Student: Which surface of microsporidian ribosomal protein L31e does this antibody Fv cover?

The target is: MTIIKDYKPLELTLNIRKLTKNDSWRWKTRQAMKRIKKFVLKYYKTEADVVISPELNKEMFKHGMKNPPSKVRVRIEPTVSAKDANRRVFRLSHVVVGSFKGLATEAVVE

The starting binder is: VH: EVKLHQSGAELVNPGASVKISCKAPGYLSTIPEMEWVKQRPGHGLEWIGEIDLSDGDTNYNEKFKDKATFTADTSSNTAYMQLSSLTSDDSAVYYCAKGPWDYWGQGTTVTVSS VL: DIELTQSPSSMYASLGERVTITCKASQDDLSYFNWFQQKPGKSPKTLIYHDEYLADGVPSRFSGSGSGQDYSLIISSLEFEDMGIYYCLQEGMDIYTFGGGTKLELK

Backbone model:
């Protein structure tokens, strides 16, 4: 049974190089996608579906399977499944930034 | 419509070789992997392998490792597939695709005379 | 050994009908599933990539779903232009494998 907890939306920078440092060089981007999903679930300490937006998927794969970006800024939107209101879903979208310098994890203001 | 551009149809003798080209317009994608696919009449699609256009790295389906050889000209975004020791089983349409599968070539028909 | 079982191999369906085509893999690795449509004499056209994303220009009546070893392509309301052969592809870690195809015909 899924218990609905009220999670706050966040914006944060993921260090992809660090997340994938021990992963295979040939499939690093695909492994990065898996690591991002695991990171989100560990961060919120729960079980849920993690859905990566098409735009974030394109950004991660823009240089192929071997060359993911070293860092990426994302927004995490906690929500529930459209098909099952008892099932938690975290939706990740890409946040375009000019520099990662000085950026911290921030609560998203509605 | 923007597509990958493949070289024209080939009619070849058994035992010969053929080289198929596939050119991607430079502005379409930063994704370096180019895929090669075989389609025989009545047999569906088979993945032959891929080549990374940025560094020439290749990954072959084991079934095709002794049949196909990939090369690339990274300056022109052109991939090549050479098929060797041709037999009637190699008569097929060959496609290239680039990623992730957003762009397909028009296909190159290879016909090996019996 | 990686096997990809696509079902059905052929089917008839009526206009407006919901159509489901399935692919089942024999093992669950770090893979993506893609779906293609092919018309006679034409190159394959990508419908769904990376399990669930709708390719540009593809009508919203197409969707992909699944997890683990079981993936489906769904056409919510069949249109005349949807006739053709459909293929799934499993992008595995070492090898990409196409399903056997599904020929979709109007009833």
């Amino acid at each position: 049974m899924t218990i609905i907890k009220d999670y706050k939306p966040l914006e944060l920078t993921l260090n992809i190089r660090k997340l994938t440092k021990n992963d295979s060089w040939r499939w690093k981007t695909r492994q990065a996608m898996k690591r991002i999903k695991k990171f989100v679930l560990k961060y919120y300490k729960t079980e849920a579906d993690v859905v990566i937006s098409p735009e974030l998927n394109k950004e991660m794969f823009k240089h192929g399977m071997k060359n993911p970006p070293s860092k990426v800024r994302v927004r995490i939107e906690p929500t529930v499944s459209a098909k099952d209101a008892n099932r938690r879903v975290f939706r990740l979208s890409h946040v375009v930034v000019g520099s990662f310098k000085g950026l911290a994890t921030e609560a998203v203001v509605e | 419509e923007v597509k990958l551009h493949q070289s024209g149809a080939e009619l070849v003798n058994p035992g010969a070789s053929v080289k198929i080209s596939c050119k991607a317009p430079g502005y379409l994608s930063t994704i370096p992997e180019m895929e090669w696919v075989k389609q025989r009449p009545g047999h569906g699609l088979e993945w032959i392998g891929e080549i990374d256009l940025s560094d020439g790295d290749t990954n072959y389906n084991e079934k095709f490792k002794d049949k196909a050889t990939f090369t690339a000209d990274t300056s022109s975004n052109t991939a090549y597939m050479q098929l060797s020791s041709l037999t009637s089983d190699d008569s097929a349409v060959y496609y290239c695709a680039k990623g992730p599968w957003d762009y397909w070539g028009q296909g190159t028909t290879v016909t090996v005379s019996s | 050994d990686i096997e990809l079982t696509q079902s059905p191999s052929s089917m008839y369906a009526s206009l407006g009908e919901r159509v489901t085509i399935t692919c089942k893999a024999s093992q669950d690795d770090l893979s993506y599933f893609n779906w293609f449509q092919q018309k006679p004499g034409k190159s394959p056209k990508t419908l769904i990539y990376h399990d669930e994303y709708l390719a540009d220009g593809v009508p919203s009546r197409f969707s992909g779903s699944g997890s683990g070893q079981d993936y489906s392509l769904i056409i919510s309301s069949l249109e005349f232009e949807d006739m053709g052969i459909y293929y799934c592809l499993q992008e595995g870690m070492d090898i990409y494998t196409f399903g056997g195809g599904t020929k979709l015909e109007l009833k």

Tutor: It covers a patch of helices and loops where basic residues, including Arg26, Arg30, Lys58 and Lys66, mix with hydrophobic Trp27, Phe61 and Met65. Binder residues are marked heavy or light and numbered sequentially along each chain. Every structure and effect described here comes from computational prediction, not measurement.

Student: What does light p.Met93Arg/p.Asp94Asn do?

Tutor: Light Met93 rests against target Trp27, while light Asp94 has no steady partner. The variant is predicted to improve binding and becomes the reference, the design that further swaps build on and are compared with. The pose shifts, with arginine against Trp27 and asparagine grazing it. Arginine may suit the aromatic face, but neither swap is isolated.

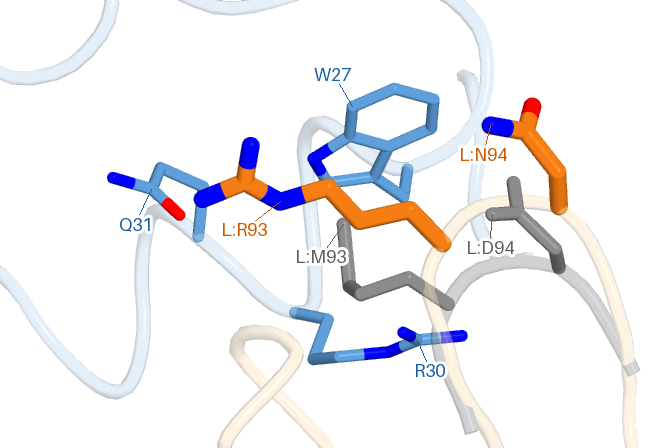
Light p.Met93Arg/p.Asp94Asn, with old side chains gray, new ones orange, and target Trp27, Arg30 and Gln31 blue. The close-ups each come from a single predicted structure, whose polar contacts are dashed; only those that persist from model to model count as bonds in the text.

Student: And light p.Tyr32Leu?

Tutor: The tyrosine lies against target Arg30 and Phe61. This swap is expected to help and joins the reference. Leucine keeps both contacts, and heavy Glu33 gains packing against target Met65. A smaller hydrophobic side chain may let the surfaces settle together.

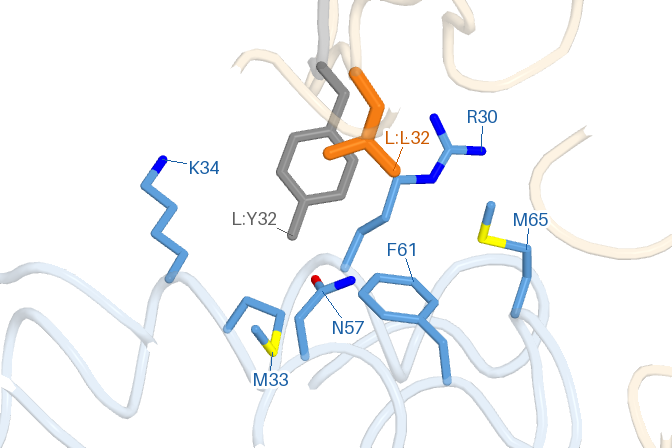
Light p.Tyr32Leu beside target Arg30, Phe61 and Met65.

Student: What about heavy p.Pro32Phe/light p.Gly92Glu?

Tutor: The proline touches target His63 and Gly64, and the glycine backbone hydrogen-bonds to target Arg30. The pair is predicted to be very damaging, so the reference stands. No reliable pose emerges. Either larger side chain might crowd the interface.

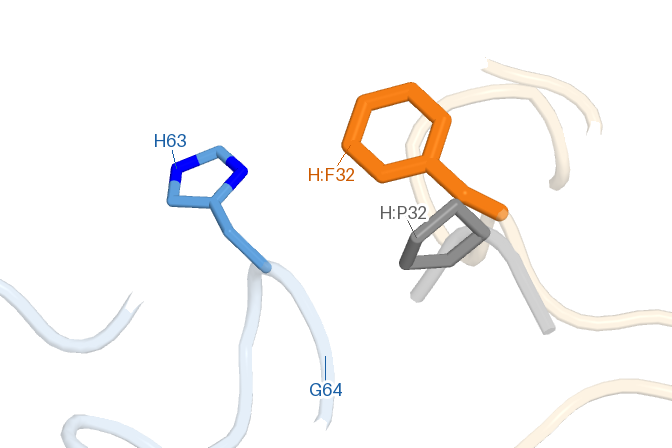
Heavy p.Pro32Phe, overlaid on the reference pose, near target His63 and Gly64.

Student: How does light p.Tyr53Val/p.Gly92Gln fare?

Tutor: Light Tyr53 hydrogen-bonds to the backbone of target Ile52 and lies along Ile52, Ser53, Pro54 and Asn57; light Gly92 bonds to target Arg30. This is a far poorer predicted binder and is dropped. Its placement is uncertain. Valine lacks the tyrosine's reach and hydroxyl, though losing glycine could also be responsible.

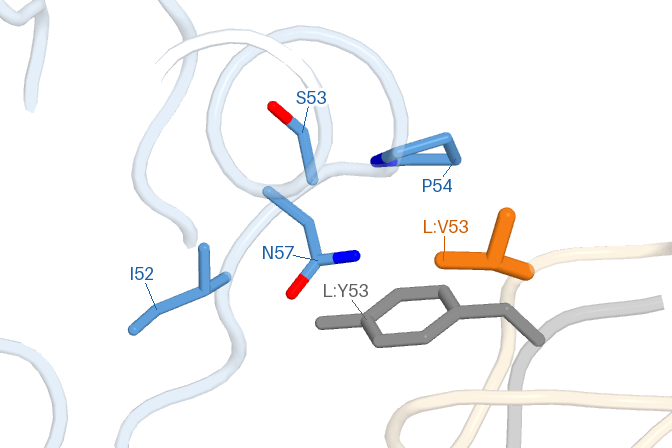
Light p.Tyr53Val with target Ile52, Ser53, Pro54 and Asn57.

Student: What happens with light p.Leu30Ile/p.Leu32Ile?

Tutor: Light Leu30 touches target Trp27, Arg30 and Gln31, with a backbone bond to Arg30; light Leu32 touches target Arg30 and Phe61. The modelled interaction gets much weaker, so both leucines stay. Light Ile30 loses Gln31 and heavy Glu33 loses its packing on target Met65, while the isoleucines keep the other contacts. Branching nearer the backbone may fit poorly at one or both sites.

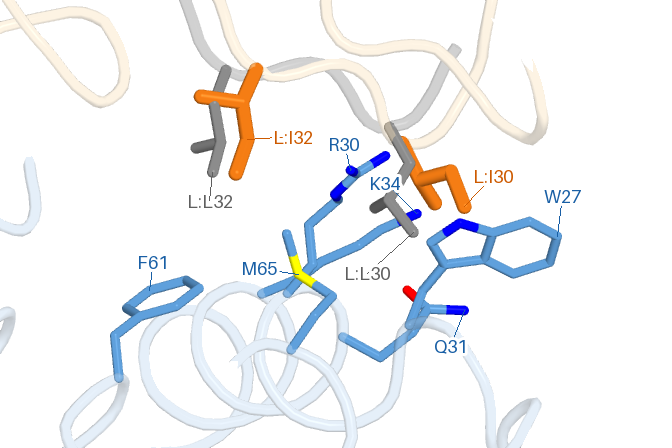
Light p.Leu30Ile/p.Leu32Ile among target Trp27, Arg30, Gln31 and Phe61.

Student: And heavy p.Ile31Tyr?

Tutor: The isoleucine touches target Phe61 and Lys62, bonding backbone to backbone with the latter. Predicted binding is about unchanged, and the swap is not adopted. Tyrosine meets target Phe61 and Gly64, but the bonds from heavy positions 30 and 31 to Lys62 go, as does packing by heavy Pro32. The ring may offset those losses.

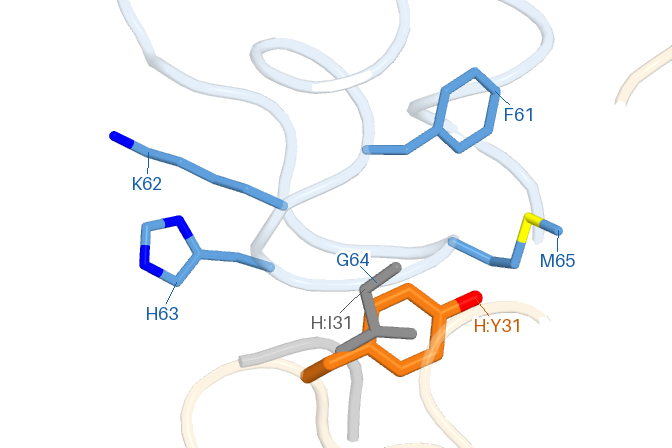
Heavy p.Ile31Tyr beside target Phe61 through Met65.

Student: What comes of heavy p.Asn59Gln/light p.Glu91Met?

Tutor: Heavy Asn59 only grazes target Arg26, and light Glu91 bonds through its backbone to target Arg30. The pair is predicted to be advantageous, and both swaps enter the reference. Glutamine rests against Arg26, methionine keeps the backbone bond, and light Leu32 now reaches target Met65. Better packing is a plausible reason, with either swap potentially contributing.

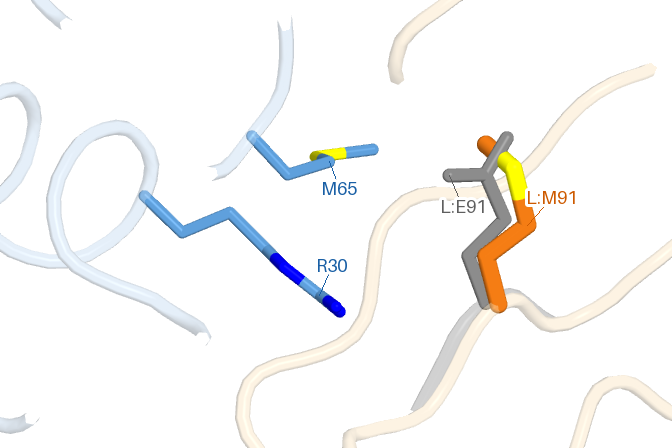
Light p.Glu91Met near target Arg30 and Met65.

Student: How about heavy p.Gln59Trp/light p.Leu30Tyr?

Tutor: The glutamine contacts target Arg26, while the leucine spans target Trp27, Arg30, Gln31 and Lys34. This variant is expected to hurt considerably and is set aside. Tryptophan touches both Arg26 and Trp27. Tyrosine retains the backbone bond to Arg30 but packs only against Lys34, and light Leu32 loses target Met65. The lost packing may outweigh the gain.

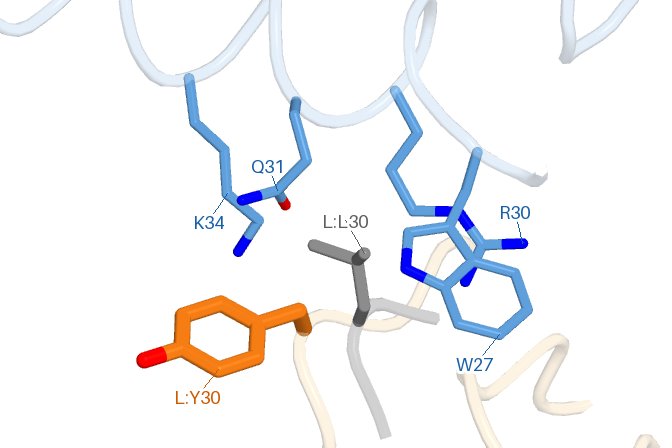
Light p.Leu30Tyr with target Trp27, Arg30, Gln31 and Lys34.

Student: What does light p.Tyr53Trp do?

Tutor: The tyrosine bonds to the target Ile52 backbone and contacts Ile52, Pro54 and Asn57. This swap alone is predicted to impair binding severely, so tyrosine stays. The complex cannot be placed with confidence. Tryptophan is bulkier and has no hydroxyl, suggesting that an aromatic ring is not enough here.

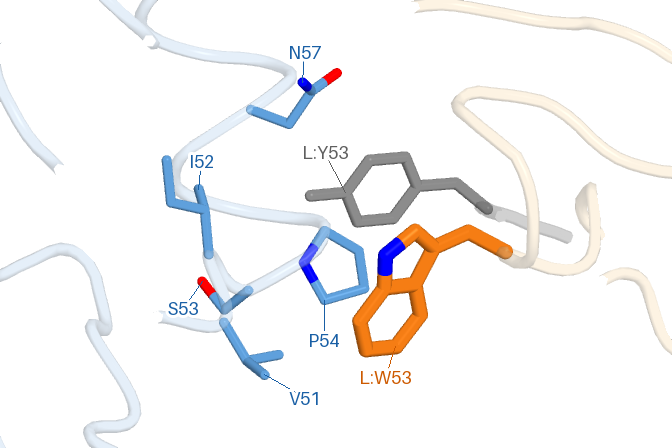
Light p.Tyr53Trp, overlaid on the reference pose, near target Ile52, Pro54 and Asn57.

Student: And light p.Gly92Arg?

Tutor: The glycine backbone holds target Arg30. The modelled interaction becomes far weaker, and glycine is retained. There is no dependable pose to inspect. Arginine might repel Arg30, but the variants containing glutamate or glutamine here also fare badly, so limited room or a need for glycine's flexibility fits more broadly.

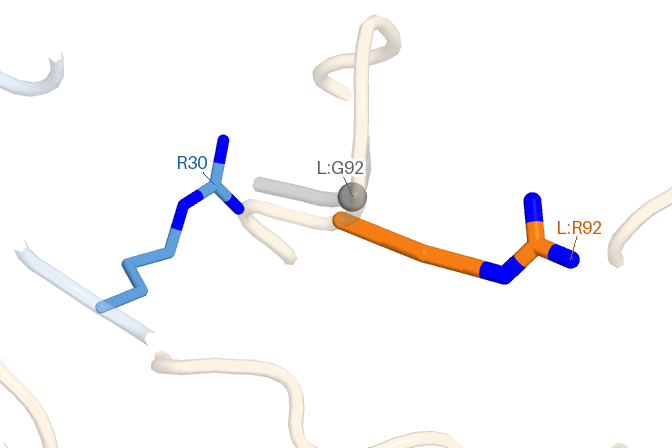
Light p.Gly92Arg, overlaid on the reference pose, beside target Arg30.

Student: What about light p.Leu32Val/p.Tyr49Met?

Tutor: Light Leu32 contacts target Arg30, Phe61 and Met65; light Tyr49, in the framework, skims target Pro54, Asn57 and Lys58. The result is a much poorer predicted binder and is discarded. Its binding geometry is unresolved. Valine may be too short, or the tyrosine may support the neighbouring loop.

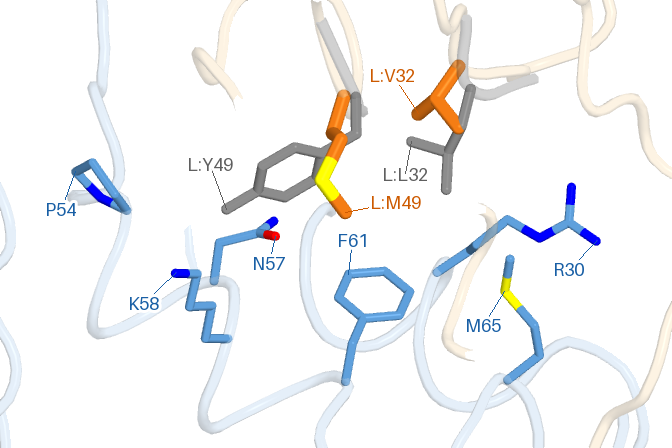
Light p.Leu32Val/p.Tyr49Met, overlaid on the reference pose, with target Arg30, Pro54, Asn57 and Phe61.

Student: How does light p.Asp56Asn compare?

Tutor: The aspartate forms a salt bridge with target Lys58. The swap is predicted to be tolerated, with no real change, and the reference stands. Asparagine hardly contacts Lys58, so that bridge probably contributes little.

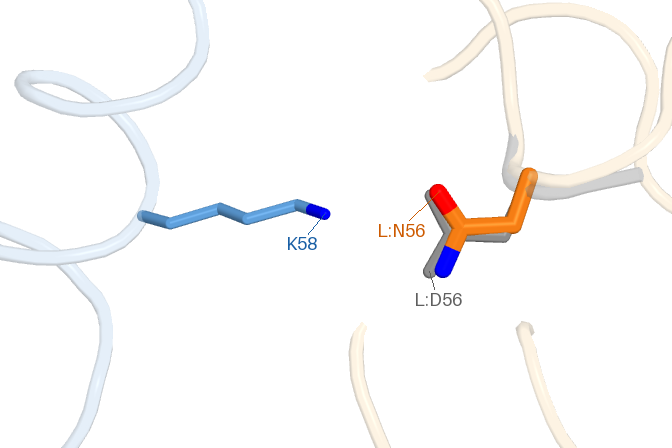
Light p.Asp56Asn beside target Lys58.

Student: And heavy p.Asp55Asn/p.Gln59Tyr?

Tutor: Heavy Asp55 makes a salt bridge with target Lys66, and heavy Gln59 touches target Arg26. The pair is expected to hurt and is not kept. Asparagine only brushes Lys66; tyrosine still touches Arg26, but heavy Asp57 loses its bridge to that arginine. Reduced charge pairing is a likely cause.

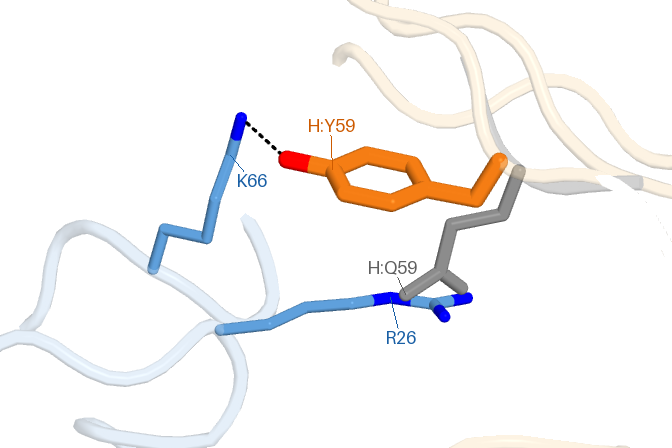
Heavy p.Gln59Tyr near target Arg26 and Lys66.

Student: What happens with heavy p.Asp55Tyr/light p.Tyr53Trp?

Tutor: Heavy Asp55 pairs with target Lys66, and light Tyr53 meets target Ile52, Pro54 and Asn57. The combination is predicted to be highly damaging and is dropped. Heavy Tyr55 trades the bridge for contact with target Trp25. Light Trp53 lies along target Ile52 to Pro54 without the hydrogen bond, and heavy Ile31 and Pro32 release target Lys62 and His63. Given its effect alone, the tryptophan could be sufficient explanation.

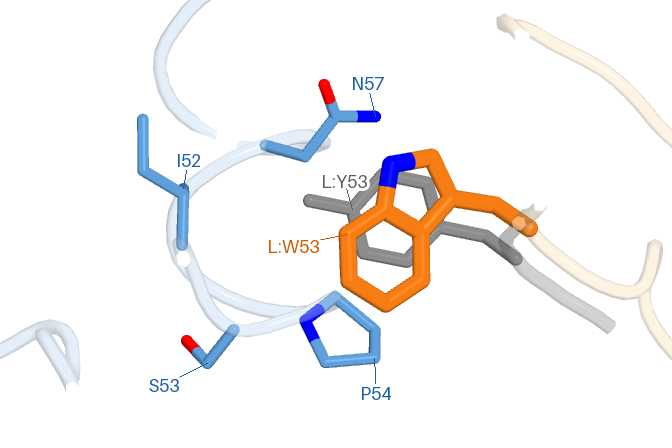
Light p.Tyr53Trp with target Ile52, Ser53, Pro54 and Asn57.

Student: How about heavy p.Ile31Glu/light p.Tyr53Met?

Tutor: The isoleucine touches and backbone-bonds to target Lys62, while the tyrosine bonds to target Ile52 and covers its neighbours. Predicted binding falls sharply, so neither swap stays. The pose moves: glutamate merely grazes target Phe61, and methionine keeps the packing without the bond. Heavy-chain packing on target His63 and Gly64 is lost, and light Arg18 approaches the like-charged target Lys83. New hydrogen bonds to target Arg26 and Lys34 apparently do not compensate.

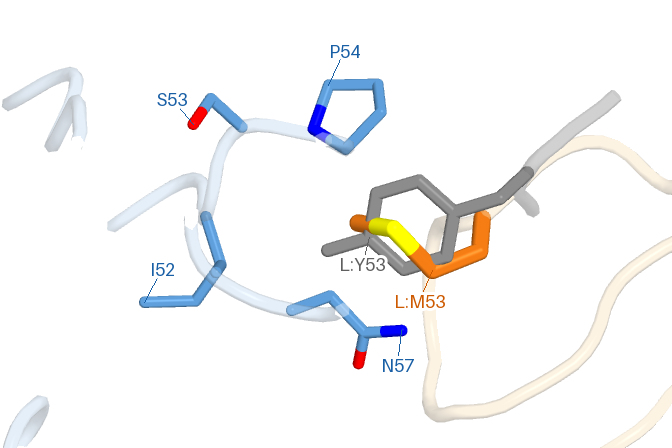
Light p.Tyr53Met beside target Ile52, Ser53, Pro54 and Asn57.

Student: And heavy p.Asp52Ser/light p.His50Arg?

Tutor: Heavy Asp52 forms a salt bridge with target Lys66; light His50 hydrogen-bonds to target Asn57 and touches Phe61. The variant is predicted to impair binding greatly, leaving the reference in place. It yields no trustworthy pose. Removing an acid and adding a base may both clash with this positive surface.

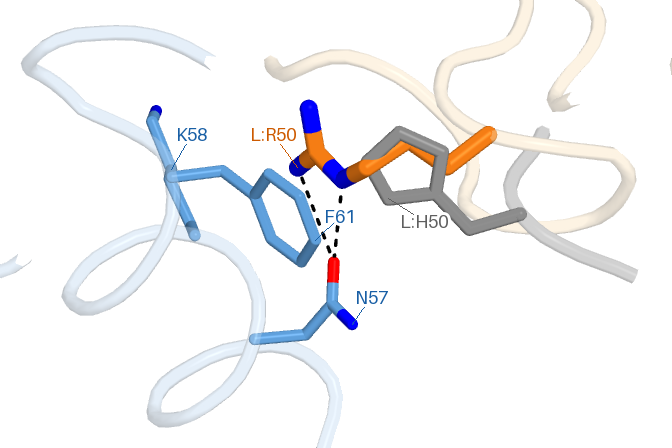
Light p.His50Arg near target Asn57, Lys58 and Phe61.

Student: Which design comes out best overall?

Tutor: The one carrying heavy p.Asn59Gln and light p.Tyr32Leu/p.Glu91Met/p.Met93Arg/p.Asp94Asn. It is a far better predicted binder than the start, with a confidently modelled interface.

Its sequence is: VH: EVKLHQSGAELVNPGASVKISCKAPGYLSTIPEMEWVKQRPGHGLEWIGEIDLSDGDTQYNEKFKDKATFTADTSSNTAYMQLSSLTSDDSAVYYCAKGPWDYWGQGTTVTVSS VL: DIELTQSPSSMYASLGERVTITCKASQDDLSLFNWFQQKPGKSPKTLIYHDEYLADGVPSRFSGSGSGQDYSLIISSLEFEDMGIYYCLQMGRNIYTFGGGTKLELK

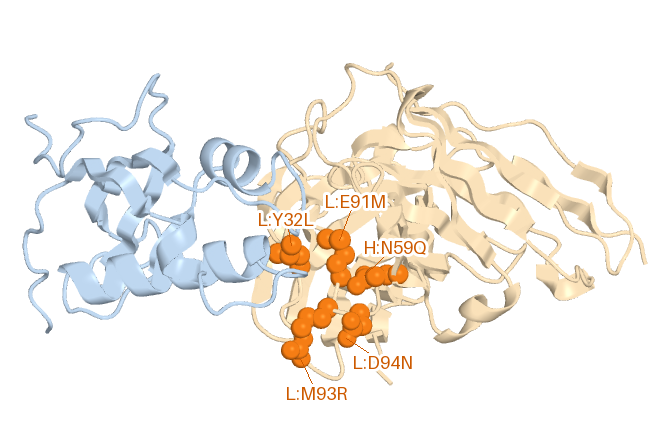
The whole final complex, with the target pale blue, the binder pale orange and side chains that differ from the start as orange spheres.

Student: So what does this target want from a binder?

Tutor: The predictions favor surrounding target Arg30 with backbone hydrogen bonds from light positions 30, 91 and 92, keeping glycine at 92. They favor leucines at light 30 and 32, the latter against target Phe61 and Met65, and tyrosine at light 53 to bond with the target Ile52 backbone. Heavy Gln59 and light Met91, Arg93 and Asn94 are supported only as parts of pairs.

In the preferred model, heavy aspartates 52, 55 and 57 gather around target Lys66, heavy residues 30 to 33 follow the target loop from Lys62 to Met65, and light His50 meets target Asn57. Tyrosine at heavy 31 and asparagine at light 56 appear tolerated. The predictions argue against replacing light Gly92 or Tyr53 and, less certainly because the swaps come paired, against isoleucine or valine at light 32, isoleucine or tyrosine at light 30, arginine at light 50, and removing the acids around target Lys66.